Nanobody design against a DUF4268 domain-containing protein from Flavobacteriales

Target: MWLEEFKDWIIVNYPILKEDIRQSPREIAKQSIVIDFENDFEIKRFTVWDDFSCVYESIIIETEKINVLKRQEFKSIEELKVIFDYFYNN

Starting nanobody, numbered sequentially: QVQLVESGGGSVQAGGSLRLSCAASGYDLSDYDVGWFRQAPGKEREGVAALWYRSGRAYYADSVKGRFTVSLDNAKNTVYLQMNSLKPEDTALYYCAASQTLIGVGEEPIEVDYWGQGTQVTVSA

Structure prediction before any mutation:
């Protein structure tokens, strides 16, 4: 499954996130992976579903205001990787 | 099947208190961001309070900060909204929500996985 391939890619390319990956229970029809990461300033989350959609978002801890909130559809795992790389590094 | 059932709504005079409950079945709320939204007649639905899964932080809309408290009882799989010092402008249909994406407060949610059917809160002057 490409969702498992994406999870494995995260672990290889972003090993610091290894323990921050959450996967939907198998009995849920719409499968998903959620990756949480935060620093001293922001809580960040990347959510991807098996319907080829993702949401990436962040909240500034000090103000409790949403800083980033974006929904995006993609056509391939390679496109998904690009979206994640951009969000992680920015 | 996943279900969220709200209770505890009703009518109260300004200055009063109400406690809303939202019981979940079909999944464990501790695996989700959980929150409360409200919609007054003629207005957009707005986020009121949320508990964010990974941070464990509770977040509140500015209009309710200091008056409302959100909490989760994992043993009962129930999220609560304690509403104190209620005002007529708090009158709305209150919805419980659970989501894998972050629940923002004060804005329309982009993606919420599960909604309750809502419970009415009416605050008279």
């Amino acid at each position: 499954m490409w969702l498992e391939e994406f999870k494995d890619w995260i672990i290889v390319n972003y090993p610091i996130l290894k323990e921050d990956i959450r996967q939907s229970p198998r009995e849920i029809a719409k499968q998903s992976i959620v990756i949480d990461f935060e620093n001293d300033f922001e809580i960040k989350r990347f959510t991807v579903w098996d319907d080829f959609s993702c949401v990436y978002e962040s909240i500034i801890i000090e103000t409790e205001k949403i800083n980033v909130l974006k929904r995006q559809e993609f056509k391939s795992i390679e496109e998904l990787k690009v979206i994640f790389d951009y969000f992680y590094n920015n | 099947q996943v279900q969220l059932v709200e209770s505890g709504g009703g009518s109260v005079q300004a200055g009063g208190s109400l406690r809303l409950s939202c019981a979940a079945s079909g999944y464990d709320l501790s695996d989700y961001d959980v929150g409360w939204f409200r919609q007054a007649p003629g207005k957009e639905r707005e986020g009121v309070a949320a508990l964010w899964y990974r941070s464990g932080r509770a977040y509140y809309a500015d209009s309710v900060k200091g008056r409302f408290t959100v909490s989760l009882d994992n043993a009962k799989n129930t999220v609560y909204l304690q509403m104190n010092s209620l005002k007529p402008e708090d009158t709305a249909l209150y919805y419980c929500a659970a989501s894998q994406t972050l629940i923002g407060v004060g804005e329309e949610p982009i993606e919420v996985d599960y909604w309750g059917q809502g419970t009415q809160v009416t605050v008279s002057a």

All structures and binding effects described here were computed rather than measured, and remain predictions.

Round 1. R54->Y in the binder's CDR2 made no appreciable predicted difference. Neither version settled into a reliable pose on the target, so there were no contacts to compare. The starting design remained the baseline, the best design so far.

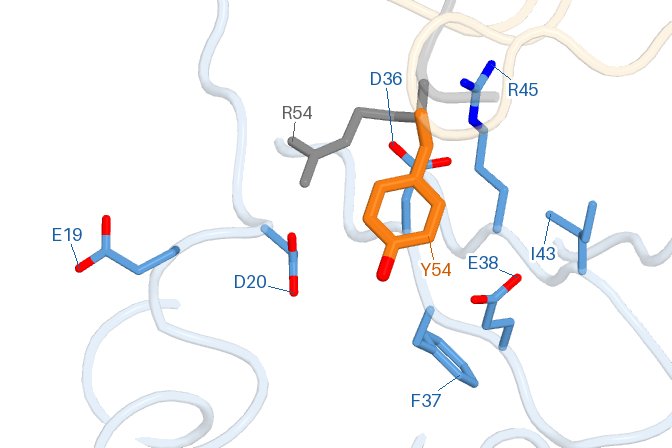
R54->Y near target D20, D36, F37 and E38, with the old side chain in gray, the new one in orange and target residues in blue. Throughout, dashed lines are the polar contacts of just the one model drawn; a bond that most other predictions lack is treated as absent in the text.

Round 2. Q100->L in CDR3 gave a predicted gain. Where there had been no dependable pose, L100 now lay against target R22, Q23, S24 and V34 and made a backbone hydrogen bond to R22. Leucine's nonpolar branch probably suited V34 and the aliphatic parts of its neighbors better than glutamine's amide, helping to seat the loop. L100 entered the baseline.

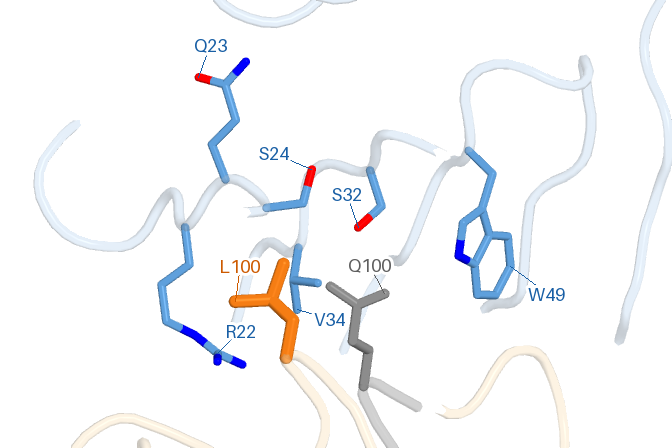
Q100->L with target R22, Q23, S24 and V34.

Round 3. T101->D in CDR3 was computed to be about neutral. Threonine had touched target V34, R45 and T47 and hydrogen-bonded to R45. Aspartate formed a salt bridge with R45 and a hydrogen bond to T47, but gave up V34 and brought its negative charge close to target E57. Repulsion and lost packing may have offset the new polar contacts. T101 stayed.

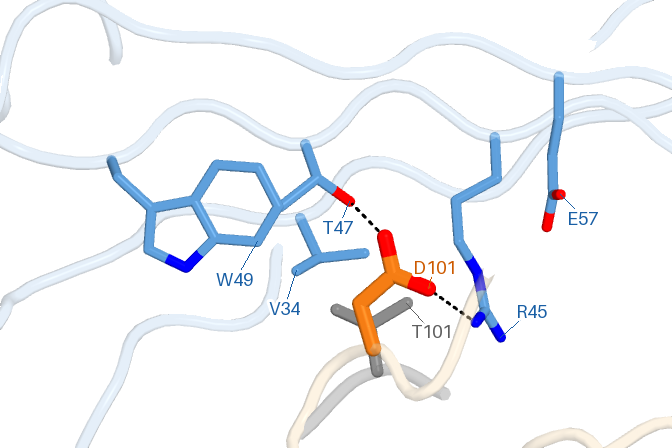
T101->D with target V34, R45, T47 and E57.

Round 4. E107->V in CDR3 left predicted binding essentially unchanged. Glutamate had rested against target L69, which the shorter valine only grazed. Elsewhere, binder Y59 picked up target I66 while binder I110 lost target W49. Removing a charge beside a leucine was apparently not enough when the replacement had so little reach. The mutation was dropped.

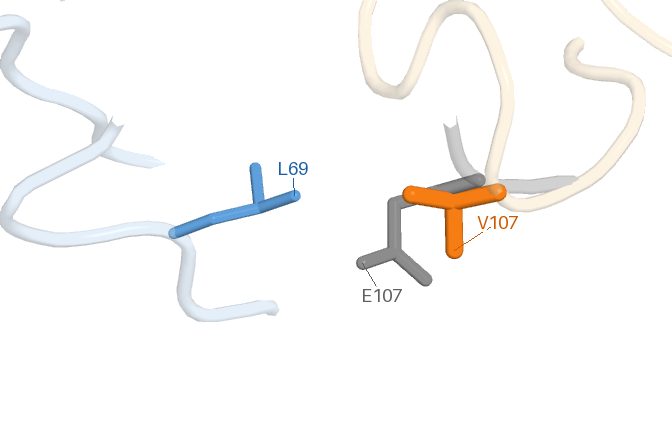
E107->V with target L69.

Round 5. A predicted gain followed R54->W in CDR2. Arginine had formed a salt bridge with target D20. Tryptophan hydrogen-bonded to that same residue and also spread across D20, D36, F37 and E38. The indole, a broad ring with an NH donor, likely added buried surface while still satisfying the aspartate. Although binder E107 and I110 lost touch with target L69 and R71, respectively, W54 was carried forward.

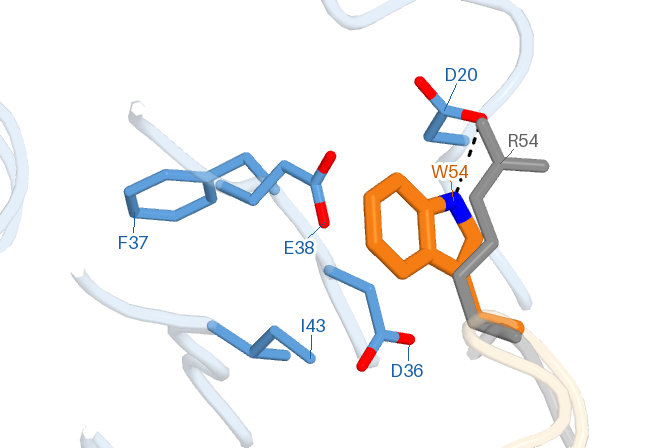
R54->W with target D20, D36, F37 and E38.

Round 6. G104->F in CDR3 produced a large predicted loss. Glycine had made a backbone hydrogen bond to target E57, whereas phenylalanine held no lasting contact with the target. New CDR2 contacts with target I43 and E64 did not compensate. The loop may have needed glycine's small size or backbone freedom to approach E57. G104 was retained.

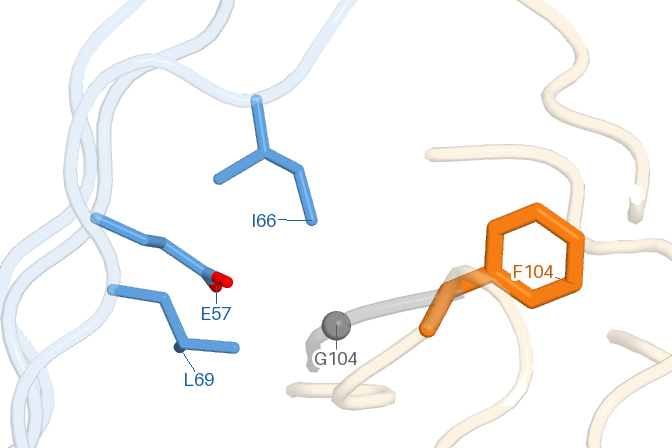
G104->F with target E57, I66 and L69.

Round 7. E107->Y in CDR3 was computed to be favorable. Glutamate by now only brushed target L69, while tyrosine lay against both I66 and L69. Its ring seemed to span a hydrophobic patch that valine had been too short to cover in round 4. Binder T101 lost its hydrogen bond to target R45 and its contact with T47, but Y107 joined the baseline.

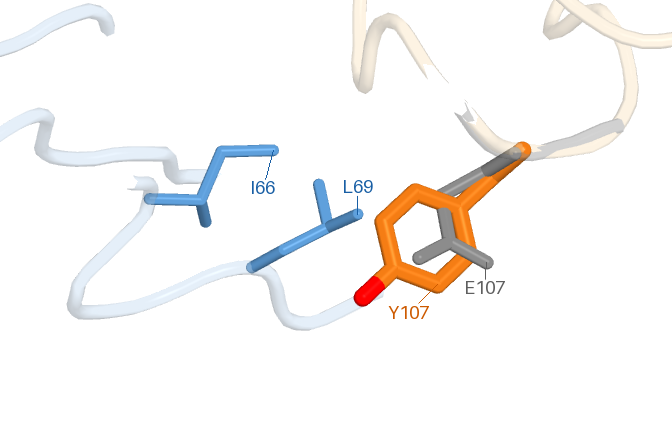
E107->Y with target I66 and L69.

Round 8. W54->Y in CDR2 brought neither a predicted gain nor a loss. Tyrosine kept target D36 and F37 and reached I43, but surrendered tryptophan's contacts with D20 and E38, including the hydrogen bond. Binder Y59 also met target E64. Either aromatic ring appeared to serve here, suggesting that coverage mattered more than the bond to D20. W54 stayed.

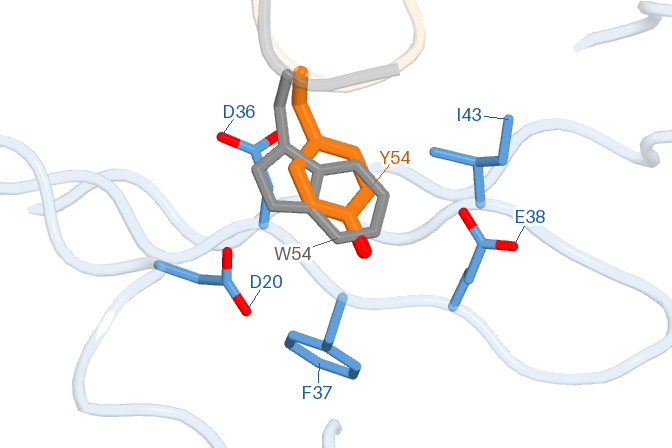
W54->Y with target D20, D36, F37, E38 and I43.

Round 9. L102->N in CDR3 was computed to be strongly unfavorable. Leucine had made only glancing contact with target R45, yet with asparagine the binder no longer had a reliable pose. So slight a contact did not explain the result; the nonpolar side chain may have supported the shape of the loop. The baseline kept L102.

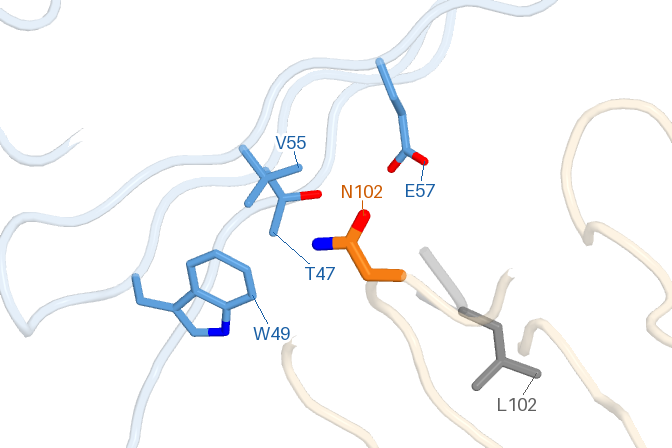
L102->N with target T47, W49, V55 and E57.

Round 10. I110->Y in CDR3 led to a predicted loss. Tyrosine preserved isoleucine's contacts with target W49 and V55, reached R71, and hydrogen-bonded to S53 and R71. Binder T101 gained hydrogen bonds too, but binder L100 lost target S24 and binder I103 lost target T47. The larger ring may have disturbed the fit of the rest of CDR3, at a cost the added bonds did not repay. I110 was kept.

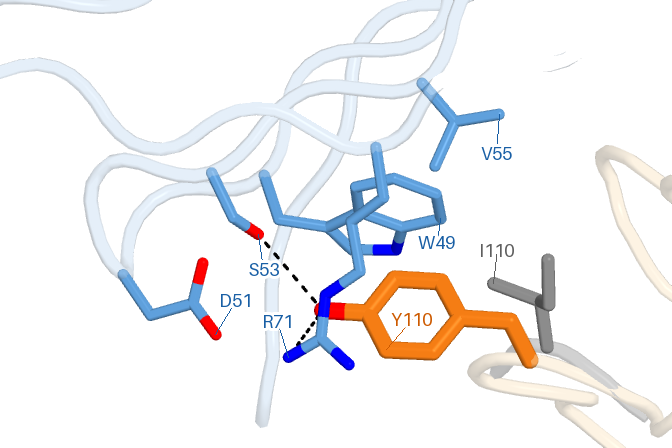
I110->Y with target W49, S53, V55 and R71.

Round 11. L102->I in CDR3 yielded a predicted gain. Leucine's faint contact with target R45 gave way to a backbone hydrogen bond with that residue. Isoleucine is similarly sized and nonpolar, but branches at the beta carbon, which favors an extended backbone and may have aligned the loop for this bond. I102 became part of the baseline.

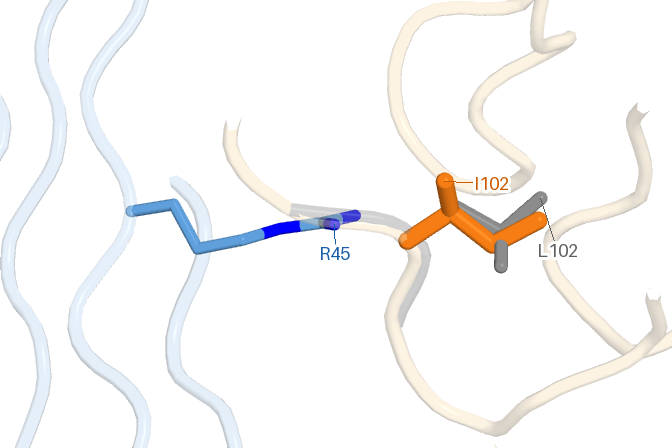
L102->I with target R45.

Round 12. A large predicted loss came with Y114->E in CDR3. Tyrosine had leaned on target I28, and glutamate found no stable partner. Other contacts went too: binder Y32 with target P25, binder I103 with target T47, and the backbone bond from binder I102 to target R45. A charged side chain was a poor match for isoleucine, and the ring may also have braced the base of the loop. Y114 remained.

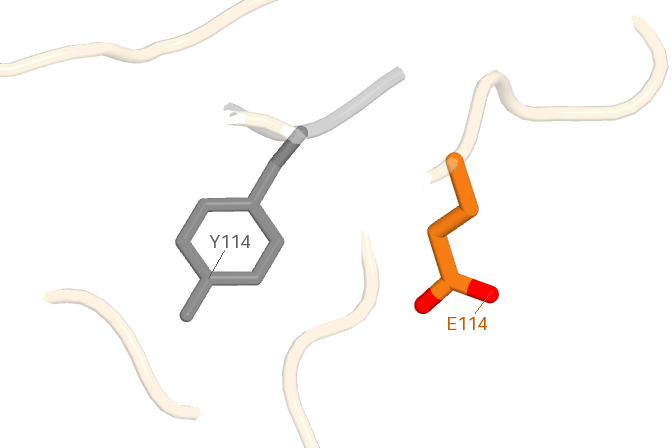
Y114->E, with the old binder laid onto the new pose and no target residue close enough to be drawn.

Round 13. Y32->L in CDR1 had little predicted effect. Tyrosine had sat against target P25, while leucine made no persistent target contact. Aromatic rings often pair well with proline, but this pairing seemed to contribute little. The baseline was unchanged.

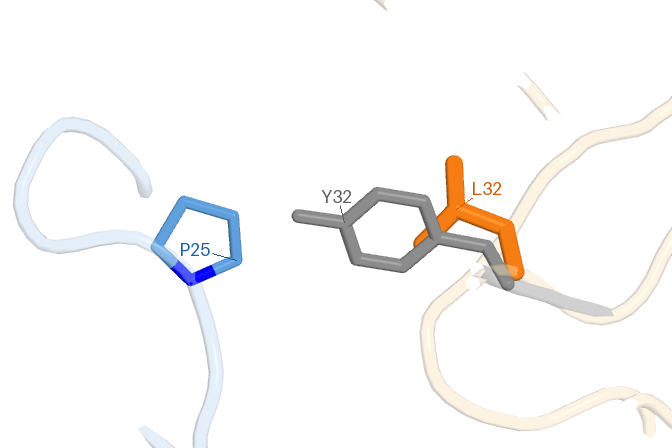
Y32->L with target P25.

Round 14. G104->Y in CDR3 was computed to be highly unfavorable. In place of glycine's backbone bond, tyrosine hydrogen-bonded to target E57 and touched I59, I66 and L69, but the pose shifted. Binder L100 exchanged its backbone bond to target R22 for one to R45, and binder W52 lost target E57. Together with round 6, this suggested that the loop could not accommodate a ring here without losing its fit. G104 stayed.

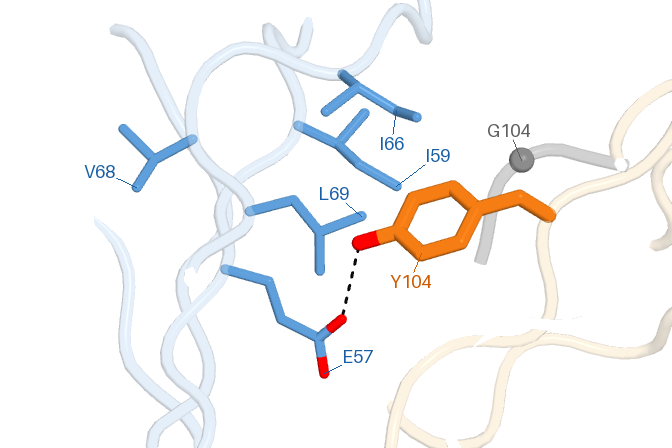
G104->Y with target E57, I59, I66 and L69, the old binder laid onto the new pose.

Round 15. I102->Y in CDR3 resulted in a large predicted loss. Isoleucine's backbone bond to target R45 was replaced by one to E57, and tyrosine lay against R45, E57 and I59. The binder moved, and its W52 lost both R45 and E57. The ring probably competed with W52 for the same surface. With asparagine also disfavored, the position appeared to suit a medium-sized aliphatic residue, and I102 was retained.

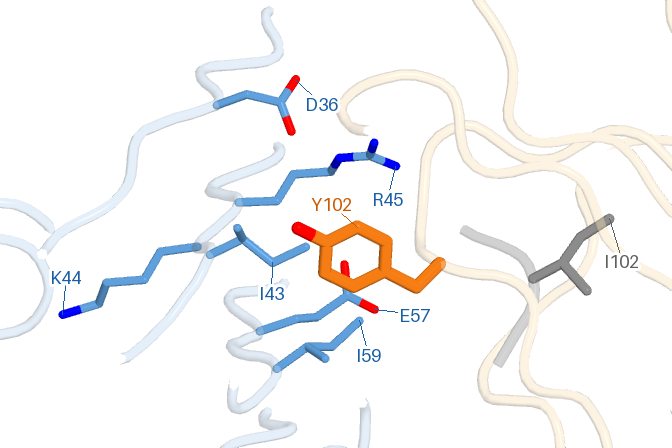
I102->Y with target R45, E57 and I59, the old binder laid onto the new pose.

Round 16. L100->F in CDR3 was computed to be unfavorable. Phenylalanine kept the backbone bond to target R22 and most of leucine's contacts, but traded S32 for P25. Binder Y114 lost target I28, and binder T101 exchanged packing against target R45 for hydrogen bonds to R45 and T47. The flat, larger ring may have fitted less snugly and nudged its neighbors. L100 remained.

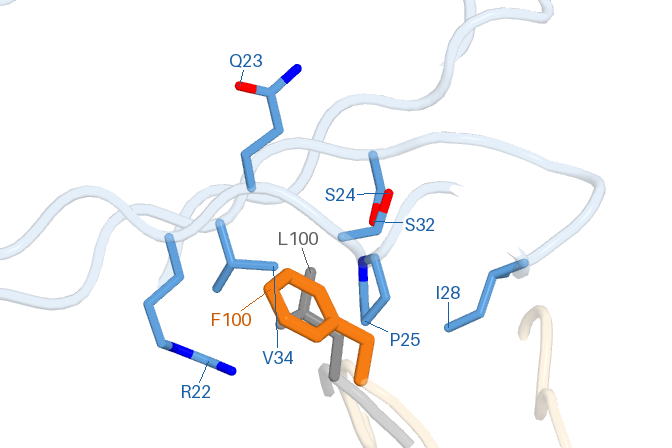
L100->F with target R22, Q23, S24, P25, S32 and V34.

Round 17. W54->Y in CDR2, now on the baseline carrying I102, was again computed to be about neutral. Tyrosine touched target D20, D36, F37 and I43, lacking tryptophan's hydrogen bond to D20 and its contact with E38. As in round 8, one ring seemed to substitute for the other. W54 was kept.

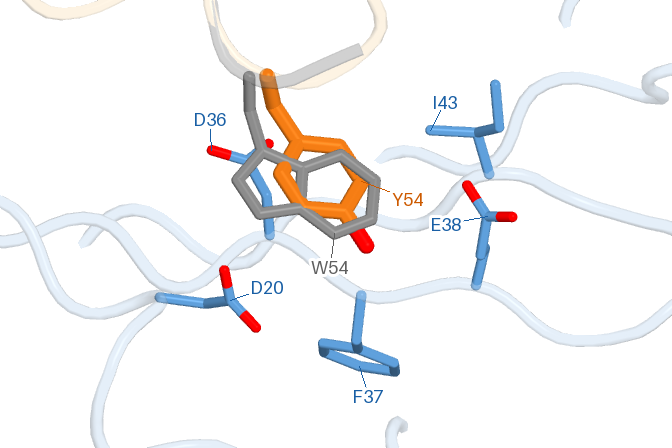
W54->Y with target D20, D36, F37, E38 and I43.

Round 18. Y59->F in CDR2 registered no clear predicted change. Both rings contacted target I59, and phenylalanine also reached I43, while binder R57 gained a salt bridge with target E38. The hydroxyl appeared dispensable at this nonpolar contact, but removing it offered no advantage. Y59 stayed.

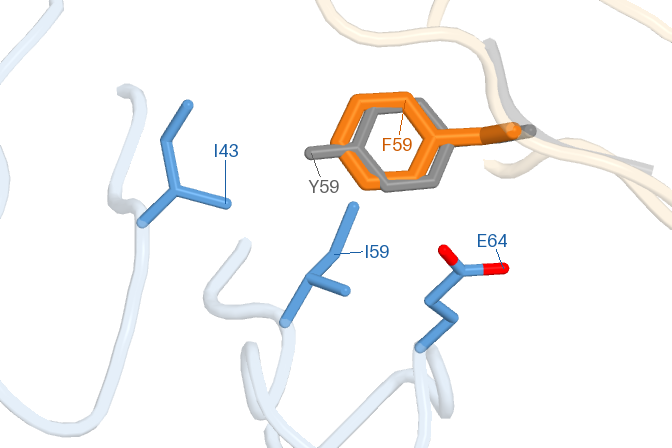
Y59->F with target I43 and I59.

The best design was the baseline set in round 11, carrying R54->W/Q100->L/L102->I/E107->Y. It showed a large predicted gain over the start and had a confidently modelled interface.

Final nanobody: QVQLVESGGGSVQAGGSLRLSCAASGYDLSDYDVGWFRQAPGKEREGVAALWYWSGRAYYADSVKGRFTVSLDNAKNTVYLQMNSLKPEDTALYYCAASLTIIGVGYEPIEVDYWGQGTQVTVSA

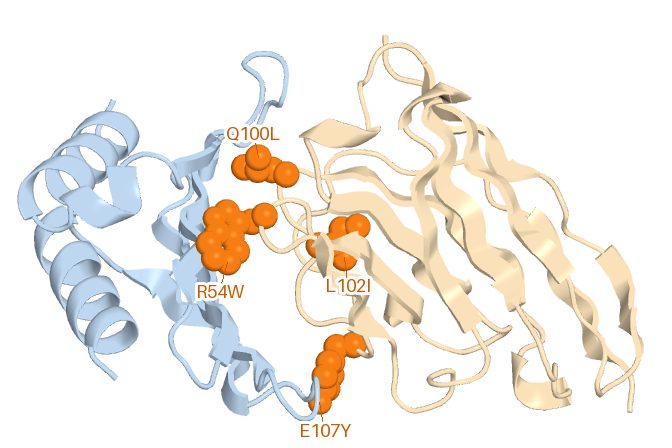
The final complex, with the target in pale blue, the binder in pale orange and the side chains that differ from the start as orange spheres.

The predictions favored a binder whose CDR3 lay along the target's strands, with nonpolar side chains of the proper size and backbone hydrogen bonds to target R22, R45 and E57. In the binder, that meant leucine at 100 against target R22 to S24, S32 and V34, isoleucine at 102, and glycine at 104. Binder I103 and I110 covered target W49. Aromatic residues were favored at binder 107, over target I66 and L69, and at 114, beside target I28. In CDR2, tryptophan or tyrosine at 54 suited the surface around target D36 and F37, while W52 lay across target I43, R45, E57 and I59. Salt bridges from binder D33 to target R45, and from binder E111 to target K30 and R71, completed the modelled interface, though these were never varied.

The substitutions to avoid, by these predictions, were aromatic rings at binder 100, 102, 104 and 110, asparagine at 102 and glutamate at 114. Binder positions 32, 59 and 101 tolerated the changes tried, without benefit. Extra hydrogen bonds or salt bridges were no guarantee of a predicted gain, and added bulk was favored only where it appeared to cover more of the target while leaving CDR3 seated.